# Mutating a minibinder against the copper chaperone PCu(A)C

The binder covers a patch of strands and loops on the copper chaperone PCu(A)C from Kordiimonadaceae, a surface that mixes methionines and other nonpolar side chains with positively charged arginines.

Target sequence, which may be one domain of the protein: MKAAVFALFSMLVIMPTTAKGHDTNADHTLDISDVWARKTRRTTSAAVYLKIHNGTETVESITDVSSPIANMATLHLSQEVDGVMRMDMQDSVPVPVGATVAFEPGGLHIMLMGLSKPLAEGDVFPVTLSFEQAGDITVYVDVTGLSGPQTK

Starting minibinder, 67 residues: DRTFLFETEDGRRITVTIRDGRLFVSDDASGEEREIQVDANLDDATVFMEADDLYLKTKDGEVIVID

Predicted starting complex, target first:
């Protein structure tokens, strides 16, 4: 006579954890999001922030940036050296496969120089990022007030 | 005293000091320290530079331009 076994419960799935390393199943896109800049009083310079997620299967680097509202645009990193905050231009910014690289205050940013007018809260303007493999991608910057994007 | 040190793109050094609830700015080019009047509580406030402009961030998150 067999006893019926029911310990079943085995189901459940799991998957979610299909192992974290398996999240390399990319959606094959570079995802650029959270694109913003603080309003400015002057036209000399402004900083643009964003996030980039490399969902492709290819290593990328940003090698150039531009905007029609500025005479020049460069990649910059703010950092503290010997107690002094300074900004250093970067020739390129790597974006490894599966990584999210954040441009945020106190760190990486796009520096715009020679603006055609001050940035006013609520303005929207384009910036083009040149990627080594994907080429040029244009995104639109939302100009915020002095406190930056509102958080919830 | 709390002091914040910055270097602009053209290499000038700027010092911002919060002392006794008052805000002072000096730079190498002028050599003068001047007081900036601010209608805000400076306790635990920080100073940052963005695109060669100076800003004060209060502990409550308000951001004020330092002229």
């Amino acid at each position: 006579m067999k006893a019926a076994v029911f310990a079943l419960f085995s189901m459940l799935v799991i998957m979610p954890t299909t192992a974290k390393g398996h999240d390399t199943n990319a959606d094959h896109t570079l995802d650029i999001s959270d694109v913003w800049a603080r309003k400015t009083r002057r036209t000399t310079s402004a900083a643009v922030y964003l996030k980039i997620h490399n969902g492709t299967e290819t290593v990328e680097s940003i090698t150039d940036v531009s905007s029609p509202i500025a005479n020049m645009a460069t990649l910059h990193l703010s950092q503290e050296v010997d107690g002094v905050m300074r900004m250093d231009m970067q020739d390129s910014v790597p974006v490894p496969v599966g990584a999210t690289v954040a441009f945020e205050p106190g760190g990486l940013h796009i520096m715009l120089m020679g603006l055609s007018k001050p940035l006013a809260e609520g303005d929207v303007f384009p910036v083009t990022l040149s990627f080594e493999q994907a080429g040029d991608i244009t995104v639109y910057v939302d100009v915020t007030g002095l406190s930056g994007p509102q958080t919830k | 005293d709390r002091t914040f040190l910055f270097e602009t793109e053209d290499g000038r050094r700027i010092t911002v000091t919060i002392r006794d609830g008052r805000l002072f700015v000096s730079d190498d080019a002028s050599g003068e320290e001047r007081e900036i009047q601010v209608d805000a509580n400076l306790d635990d406030a920080t100073v940052f530079m963005e695109a060669d402009d100076l800003y004060l961030k209060t502990k409550d998150g308000e951001v004020i331009v330092i002229d």

All structures and outcomes here are predictions from computation, with no experiment behind them.

At the start, the binder's first strand forms backbone hydrogen bonds with target Met85, while its later strands lie near target Arg38, Arg42 and Leu146. Each trial mutates the parent sequence, the best design up to that point, and is compared with it.

## E9F

What happens when the binder's loop residue Glu9 becomes phenylalanine?

The design ranks about level with the parent sequence, which stays in place. Glu9 hydrogen-bonds to target His76, whereas the phenyl ring rests against that histidine. Nonpolar contact may make up for the lost bond.

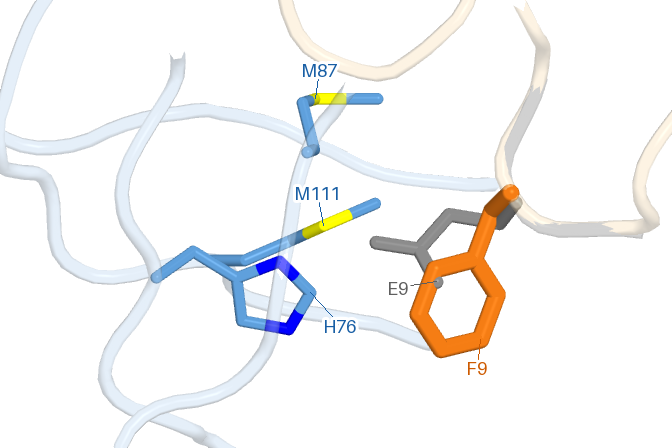
E9F near target His76, Met87 and Met111, with the old side chain in gray, the new one in orange and target residues in blue. These views use one predicted model apiece and draw its polar contacts as dashes; the text goes by what most predictions agree on, which may be fewer bonds.

## E9Y

How does tyrosine fare at the same position?

It also leaves the ranking essentially unchanged and is not kept. Tyrosine can hydrogen-bond through its hydroxyl, but here it simply lies against target His76, as phenylalanine does.

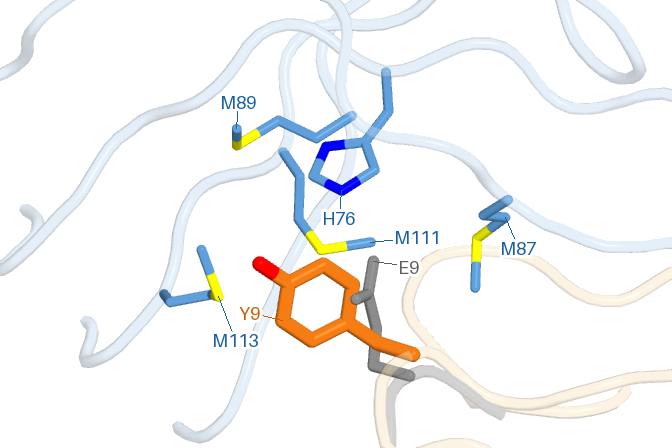
E9Y with target His76, Met87, Met89, Met111 and Met113.

## E7R

What comes of reversing the charge of Glu7, in the binder's first strand?

The mutant scores below the parent sequence and is dropped. The backbone hydrogen bond to target Met85 survives, and binder Met49 gains contact with target Met87. However, the salt bridge to target Arg86 gives way to two positive charges side by side, and their repulsion probably explains the decline.

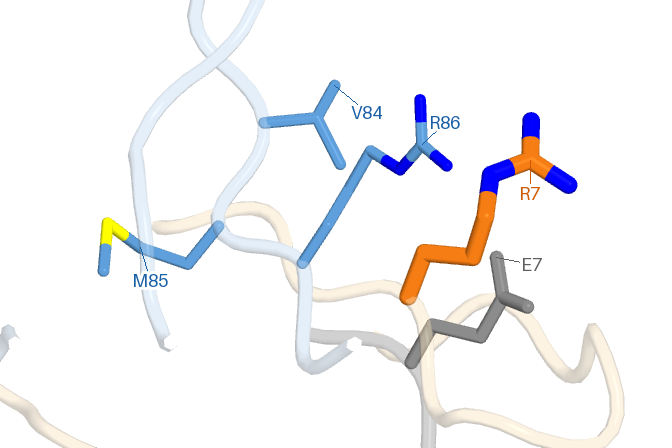
E7R with target Val84, Met85 and Arg86.

## E50D

What does shortening Glu50 to aspartate do in the binder's fourth strand?

It ranks higher, and E50D becomes part of the parent sequence. Aspartate gives up contact with target Ala47 but keeps the salt bridge to target Arg38 and the hydrogen bond to target Tyr49. Elsewhere, binder Asp52 gains a backbone hydrogen bond to target Ser45, and binder Glu9 settles against target His76. The shorter acid may let the neighboring loop sit closer while preserving the charge pair.

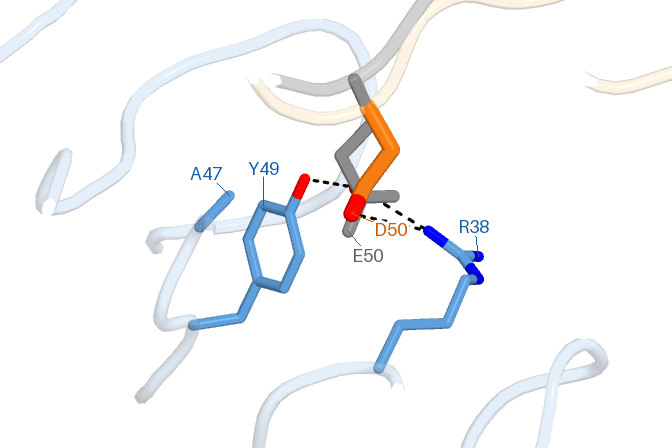
E50D with target Arg38, Ala47 and Tyr49.

## K57R

Does it matter whether the binder's fifth strand carries lysine or arginine at position 57?

The two score about the same, so lysine remains. Lys57 has no consistent partner on the target, while arginine brings its positive charge near target Arg38. That proximity has no evident cost, perhaps because the flexible side chain can turn toward water.

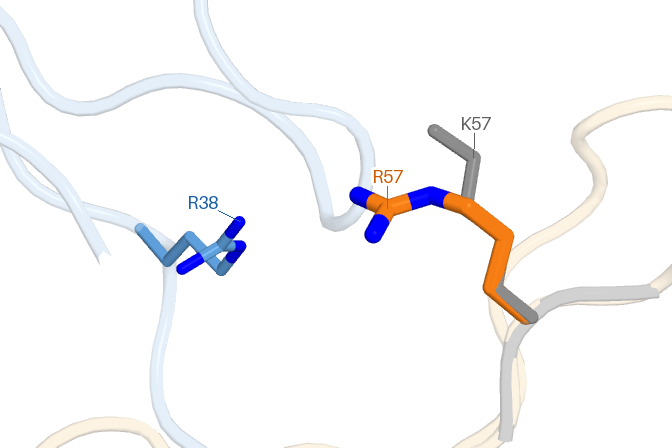
K57R with target Arg38.

## F6V + E9D

How does the binder respond to valine for Phe6 in its first strand, together with aspartate for Glu9?

The pair ranks far lower and is discarded. Val6 still touches target Met85, though it has less surface to offer than a ring. Asp9 hydrogen-bonds to target His76 without Glu9's additional close contact. Binder Val65 loses target Leu146, while binder Met49 reaches target Met87. This trial alone cannot divide the loss between the mutations.

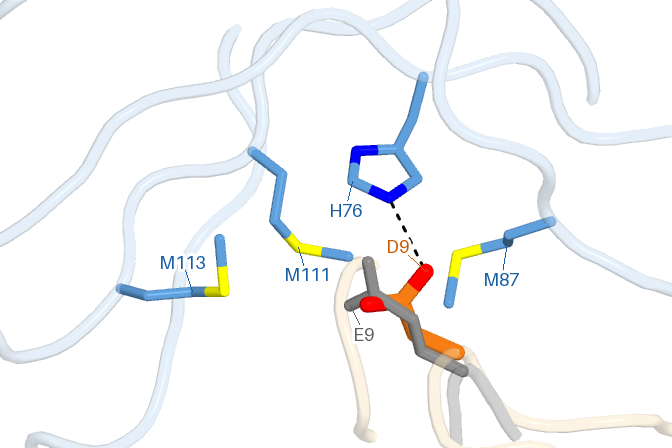
E9D with target His76, Met87, Met111 and Met113.

## V65D

What follows when Val65, in the binder's sixth strand, becomes an acid?

The ranking hardly moves, and the mutation is not adopted. Valine's nonpolar contact with target Leu146 is exchanged for a salt bridge to target Arg41, and binder Asp67 pairs with target Arg42. The gains and the loss appear to balance.

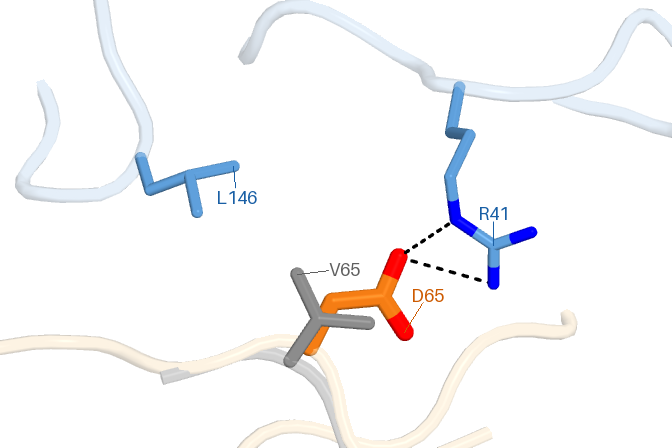
V65D with target Arg41 and Leu146.

## L5Y + F6Y

What is the effect of tyrosines at both Leu5 and Phe6 in the binder's first strand?

This design scores below the parent sequence and is set aside. Tyr5 keeps leucine's contact with target Val84 and its backbone bond to target Met85, Tyr6 still meets Met85, and binder Met49 picks up target Met87. These contacts do not explain the decline, which could come from either mutation.

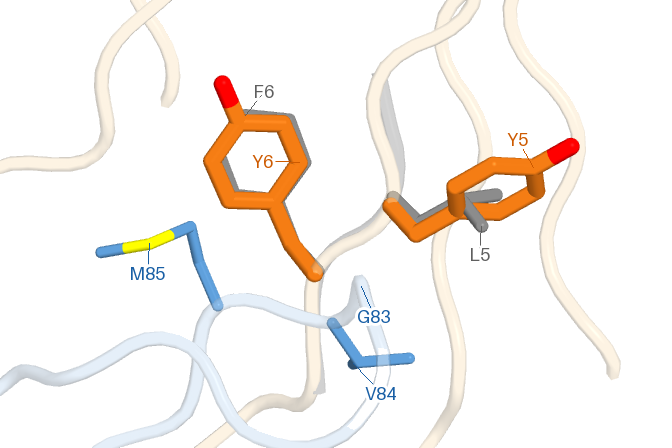
L5Y + F6Y with target Gly83, Val84 and Met85.

## Y55F

What happens on removing the hydroxyl from Tyr55, in the binder's fifth strand?

The design ranks lower, so tyrosine stays. In the parent sequence, Tyr55 only grazes target Arg38, Lys39 and Leu146, and phenylalanine brushes Leu146 alone. Drifting away from Arg38 may matter, but such faint contacts offer little explanation.

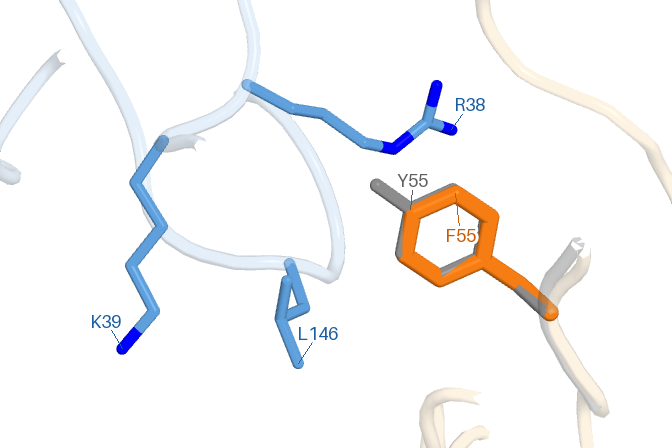
Y55F with target Arg38, Lys39 and Leu146.

## F48Y + D50P

How do tyrosine for Phe48 and proline for Asp50 affect the binder's fourth strand?

The result falls far below the parent sequence and is rejected. Beforehand, both residues lie against target Arg38, with Asp50 supplying a salt bridge to it and a hydrogen bond to target Tyr49. The mutant cannot be placed reliably on the target, so its contacts are unknown. Proline removes the charge and tends to disrupt strands, but the tyrosine may also contribute.

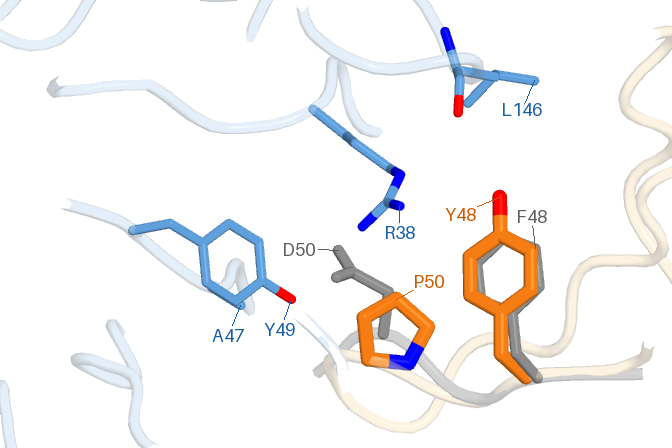
F48Y + D50P with target Arg38, Ala47, Tyr49 and Leu146.

## R13V + Y55I

What about valine for Arg13 in the binder's second strand, with isoleucine for Tyr55?

The combination ranks much lower and goes no further. Arginine's long side chain reaches target Val84, whereas valine makes no lasting contact, and Ile55 merely skims target Arg38. New contacts from binder Met49 to target Met87 and binder Asp52 to target Thr44 do not compensate. Either smaller side chain could be responsible.

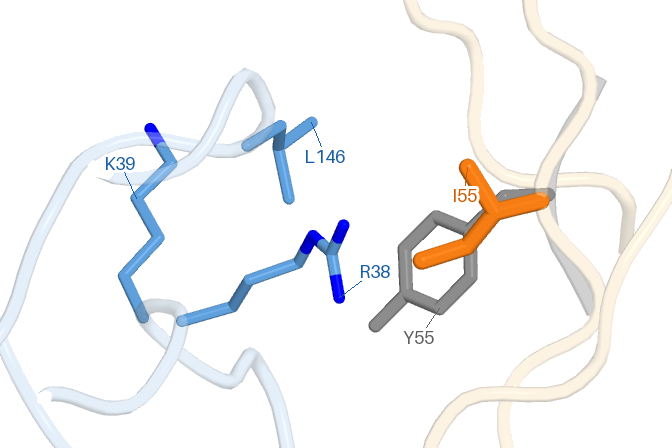
Y55I with target Arg38, Lys39 and Leu146.

## D67N

What does neutralizing the side chain of Asp67, at the binder's C-terminus, change?

The design scores about even with the parent sequence, which is retained. Aspartate lightly touches target Arg41, and asparagine lightly touches both Arg41 and Arg42. With no firm salt bridge here at this stage, there is probably little to lose.

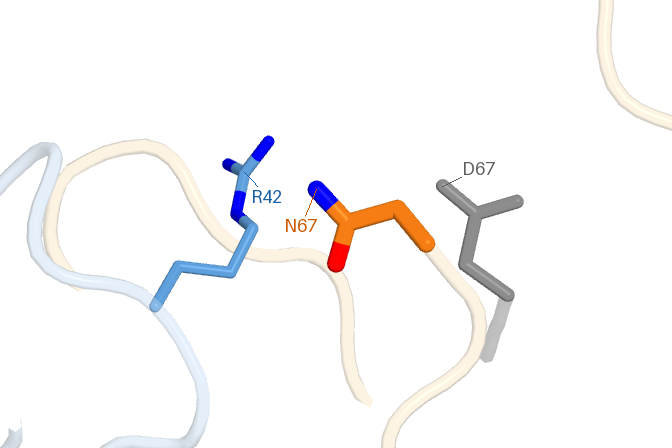
D67N with target Arg42.

## E9D + D67L

How does aspartate at binder position 9 fare alongside leucine at position 67?

Together they rank lower, and neither is kept. Asp9 loses Glu9's hydrogen bond to target His76 and only brushes that residue and nearby methionines. Leu67, like the aspartate it replaces, stays loosely near the target's arginine loop. The shorter reach at position 9 is a plausible cause, though it is not isolated.

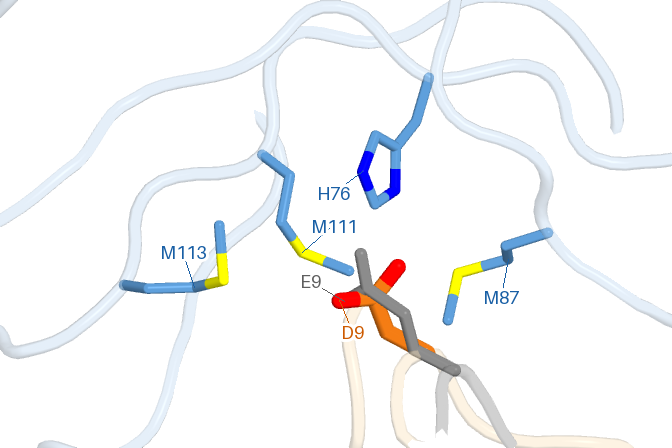
E9D with target His76, Met87, Met111 and Met113.

## L5V + F6W

What if binder Leu5 shrinks to valine while Phe6 grows to tryptophan?

There is no clear change in rank, and the parent sequence stands. Val5 preserves the contact with target Val84 and the backbone bond to target Met85, and tryptophan takes over phenylalanine's place against Met85. Both remain hydrophobic, which likely suits this nonpolar stretch.

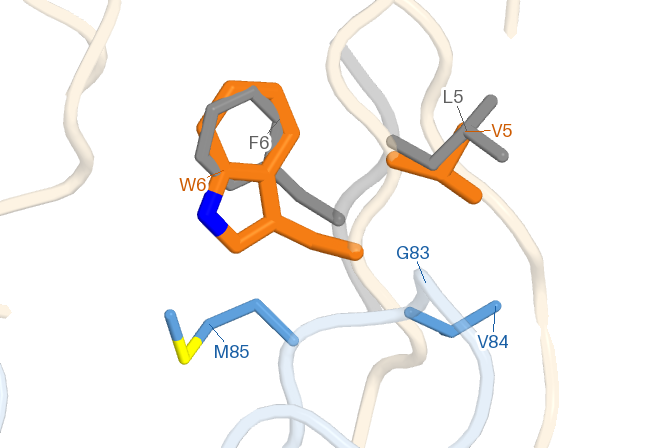
L5V + F6W with target Gly83, Val84 and Met85.

## F48Y + D67L

What results from pairing tyrosine at binder position 48 with leucine at position 67?

The design scores far below the parent sequence and is abandoned. Where Phe48 lies against target Arg38, tyrosine hydrogen-bonds to it and leans on target Pro105 and Gly106. Binder Asp50 loses its close packing with Arg38, while Leu67 remains peripheral. The hydroxyl may disturb the arrangement around Arg38, although F48Y is never tested alone.

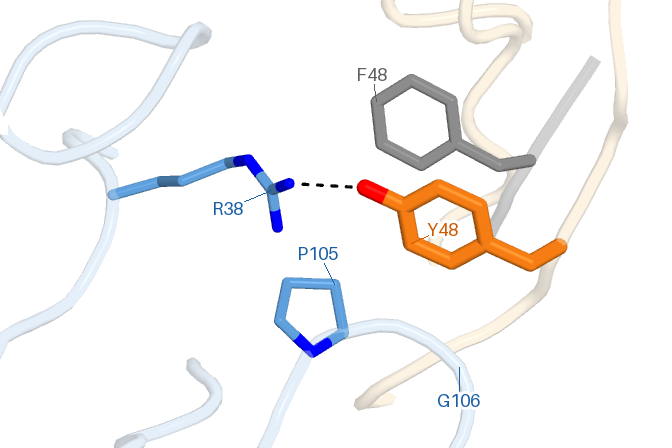
F48Y with target Arg38, Pro105 and Gly106.

## F6V

What does valine at binder position 6 do by itself?

It ranks far lower, so Phe6 stays. This mutation alone could therefore account for the earlier fall with E9D. Valine still contacts target Met85, and binder Met49 gains target Met87, so the contact partners reveal no obvious loss. A large ring may cover the methionine better or support the binder's own fold.

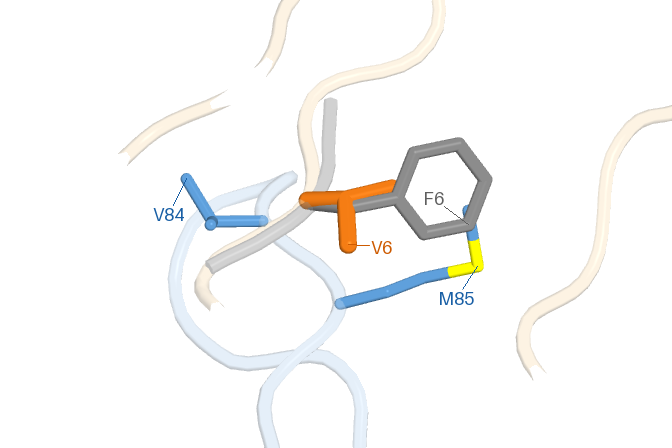
F6V with target Val84 and Met85.

## Y55L + V65Q

How does the binder fare with leucine for Tyr55 and glutamine for Val65?

It scores above the parent sequence, and both mutations are carried forward. Leu55 sits against target Arg38, which tyrosine only grazes. Gln65 leaves valine's partner, target Leu146, to lie along target Arg41 and hydrogen-bond to it. Binder Asp52 and Asp67 gain salt bridges to target Arg42, and Asp52 also bonds to target Thr44. Fuller engagement of this loop probably helps, but neither mutation can be credited separately.

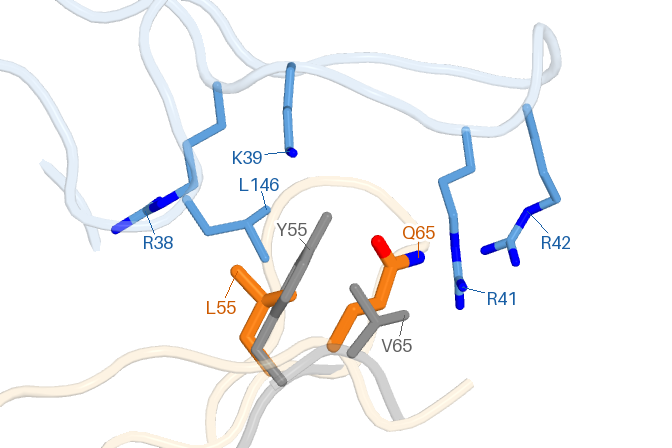
Y55L + V65Q with target Arg38, Lys39, Arg41, Arg42 and Leu146.

## L55E

What happens when binder Leu55, beside target Arg38, becomes glutamate?

The design ranks far lower, and leucine is retained. Glu55 keeps the contact with Arg38 and adds a salt bridge, but binder Asp50 loses its own and turns toward target Ser78, Gly106 and His109. Binder Asp52 also loses a backbone bond to target Arg42. The two acids seem to compete for one arginine, unsettling the surrounding contacts.

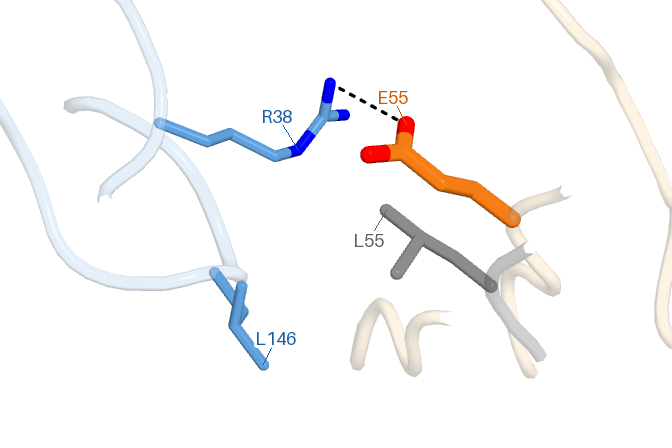
L55E with target Arg38 and Leu146.

## The resulting design

The best design carries E50D + Y55L + V65Q. It ranks far higher than the starting binder, and its interface is predicted with confidence.

Final sequence: DRTFLFETEDGRRITVTIRDGRLFVSDDASGEEREIQVDANLDDATVFMDADDLLLKTKDGEVIQID

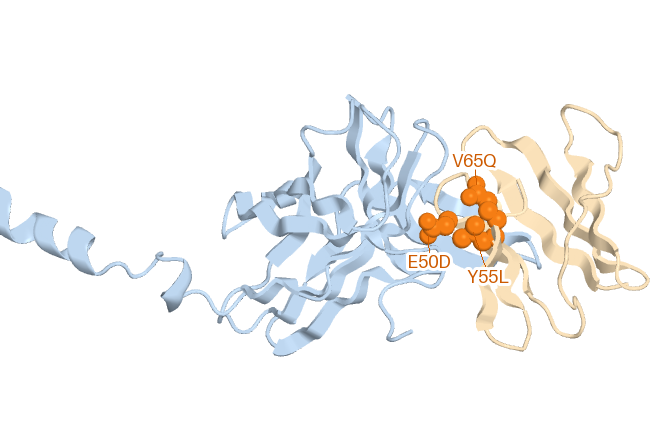
The whole final complex, with the target in pale blue, the binder in pale orange and side chains that differ from the start as orange spheres.

## What this target wants from a binder

Along target Val84 and Met85, the predictions favor backbone pairing through binder positions 5 and 7, a hydrophobic residue at 5 and a large nonpolar ring at 6. Valine at 6 and arginine at 7, next to target Arg86, are best avoided. Binder Arg13 also covers Val84, and position 9 accepts glutamate or an aromatic ring against target His76.

Around target Arg38, they favor a short acid at binder position 50, which also bonds to target Tyr49, flanked by nonpolar Phe48 and Leu55. A competing acid at 55 ranks far lower, as do the combinations containing Tyr48, Pro50 or Ile55.

At the target's Arg41 and Arg42 loop, the favored design offers polar Gln65 and acidic Asp52, Asp53 and Asp67, while binder Ala51 and Val63 make nonpolar contacts nearby. Throughout, an added salt bridge is no guarantee of better predicted binding, because it can displace contacts the binder already has.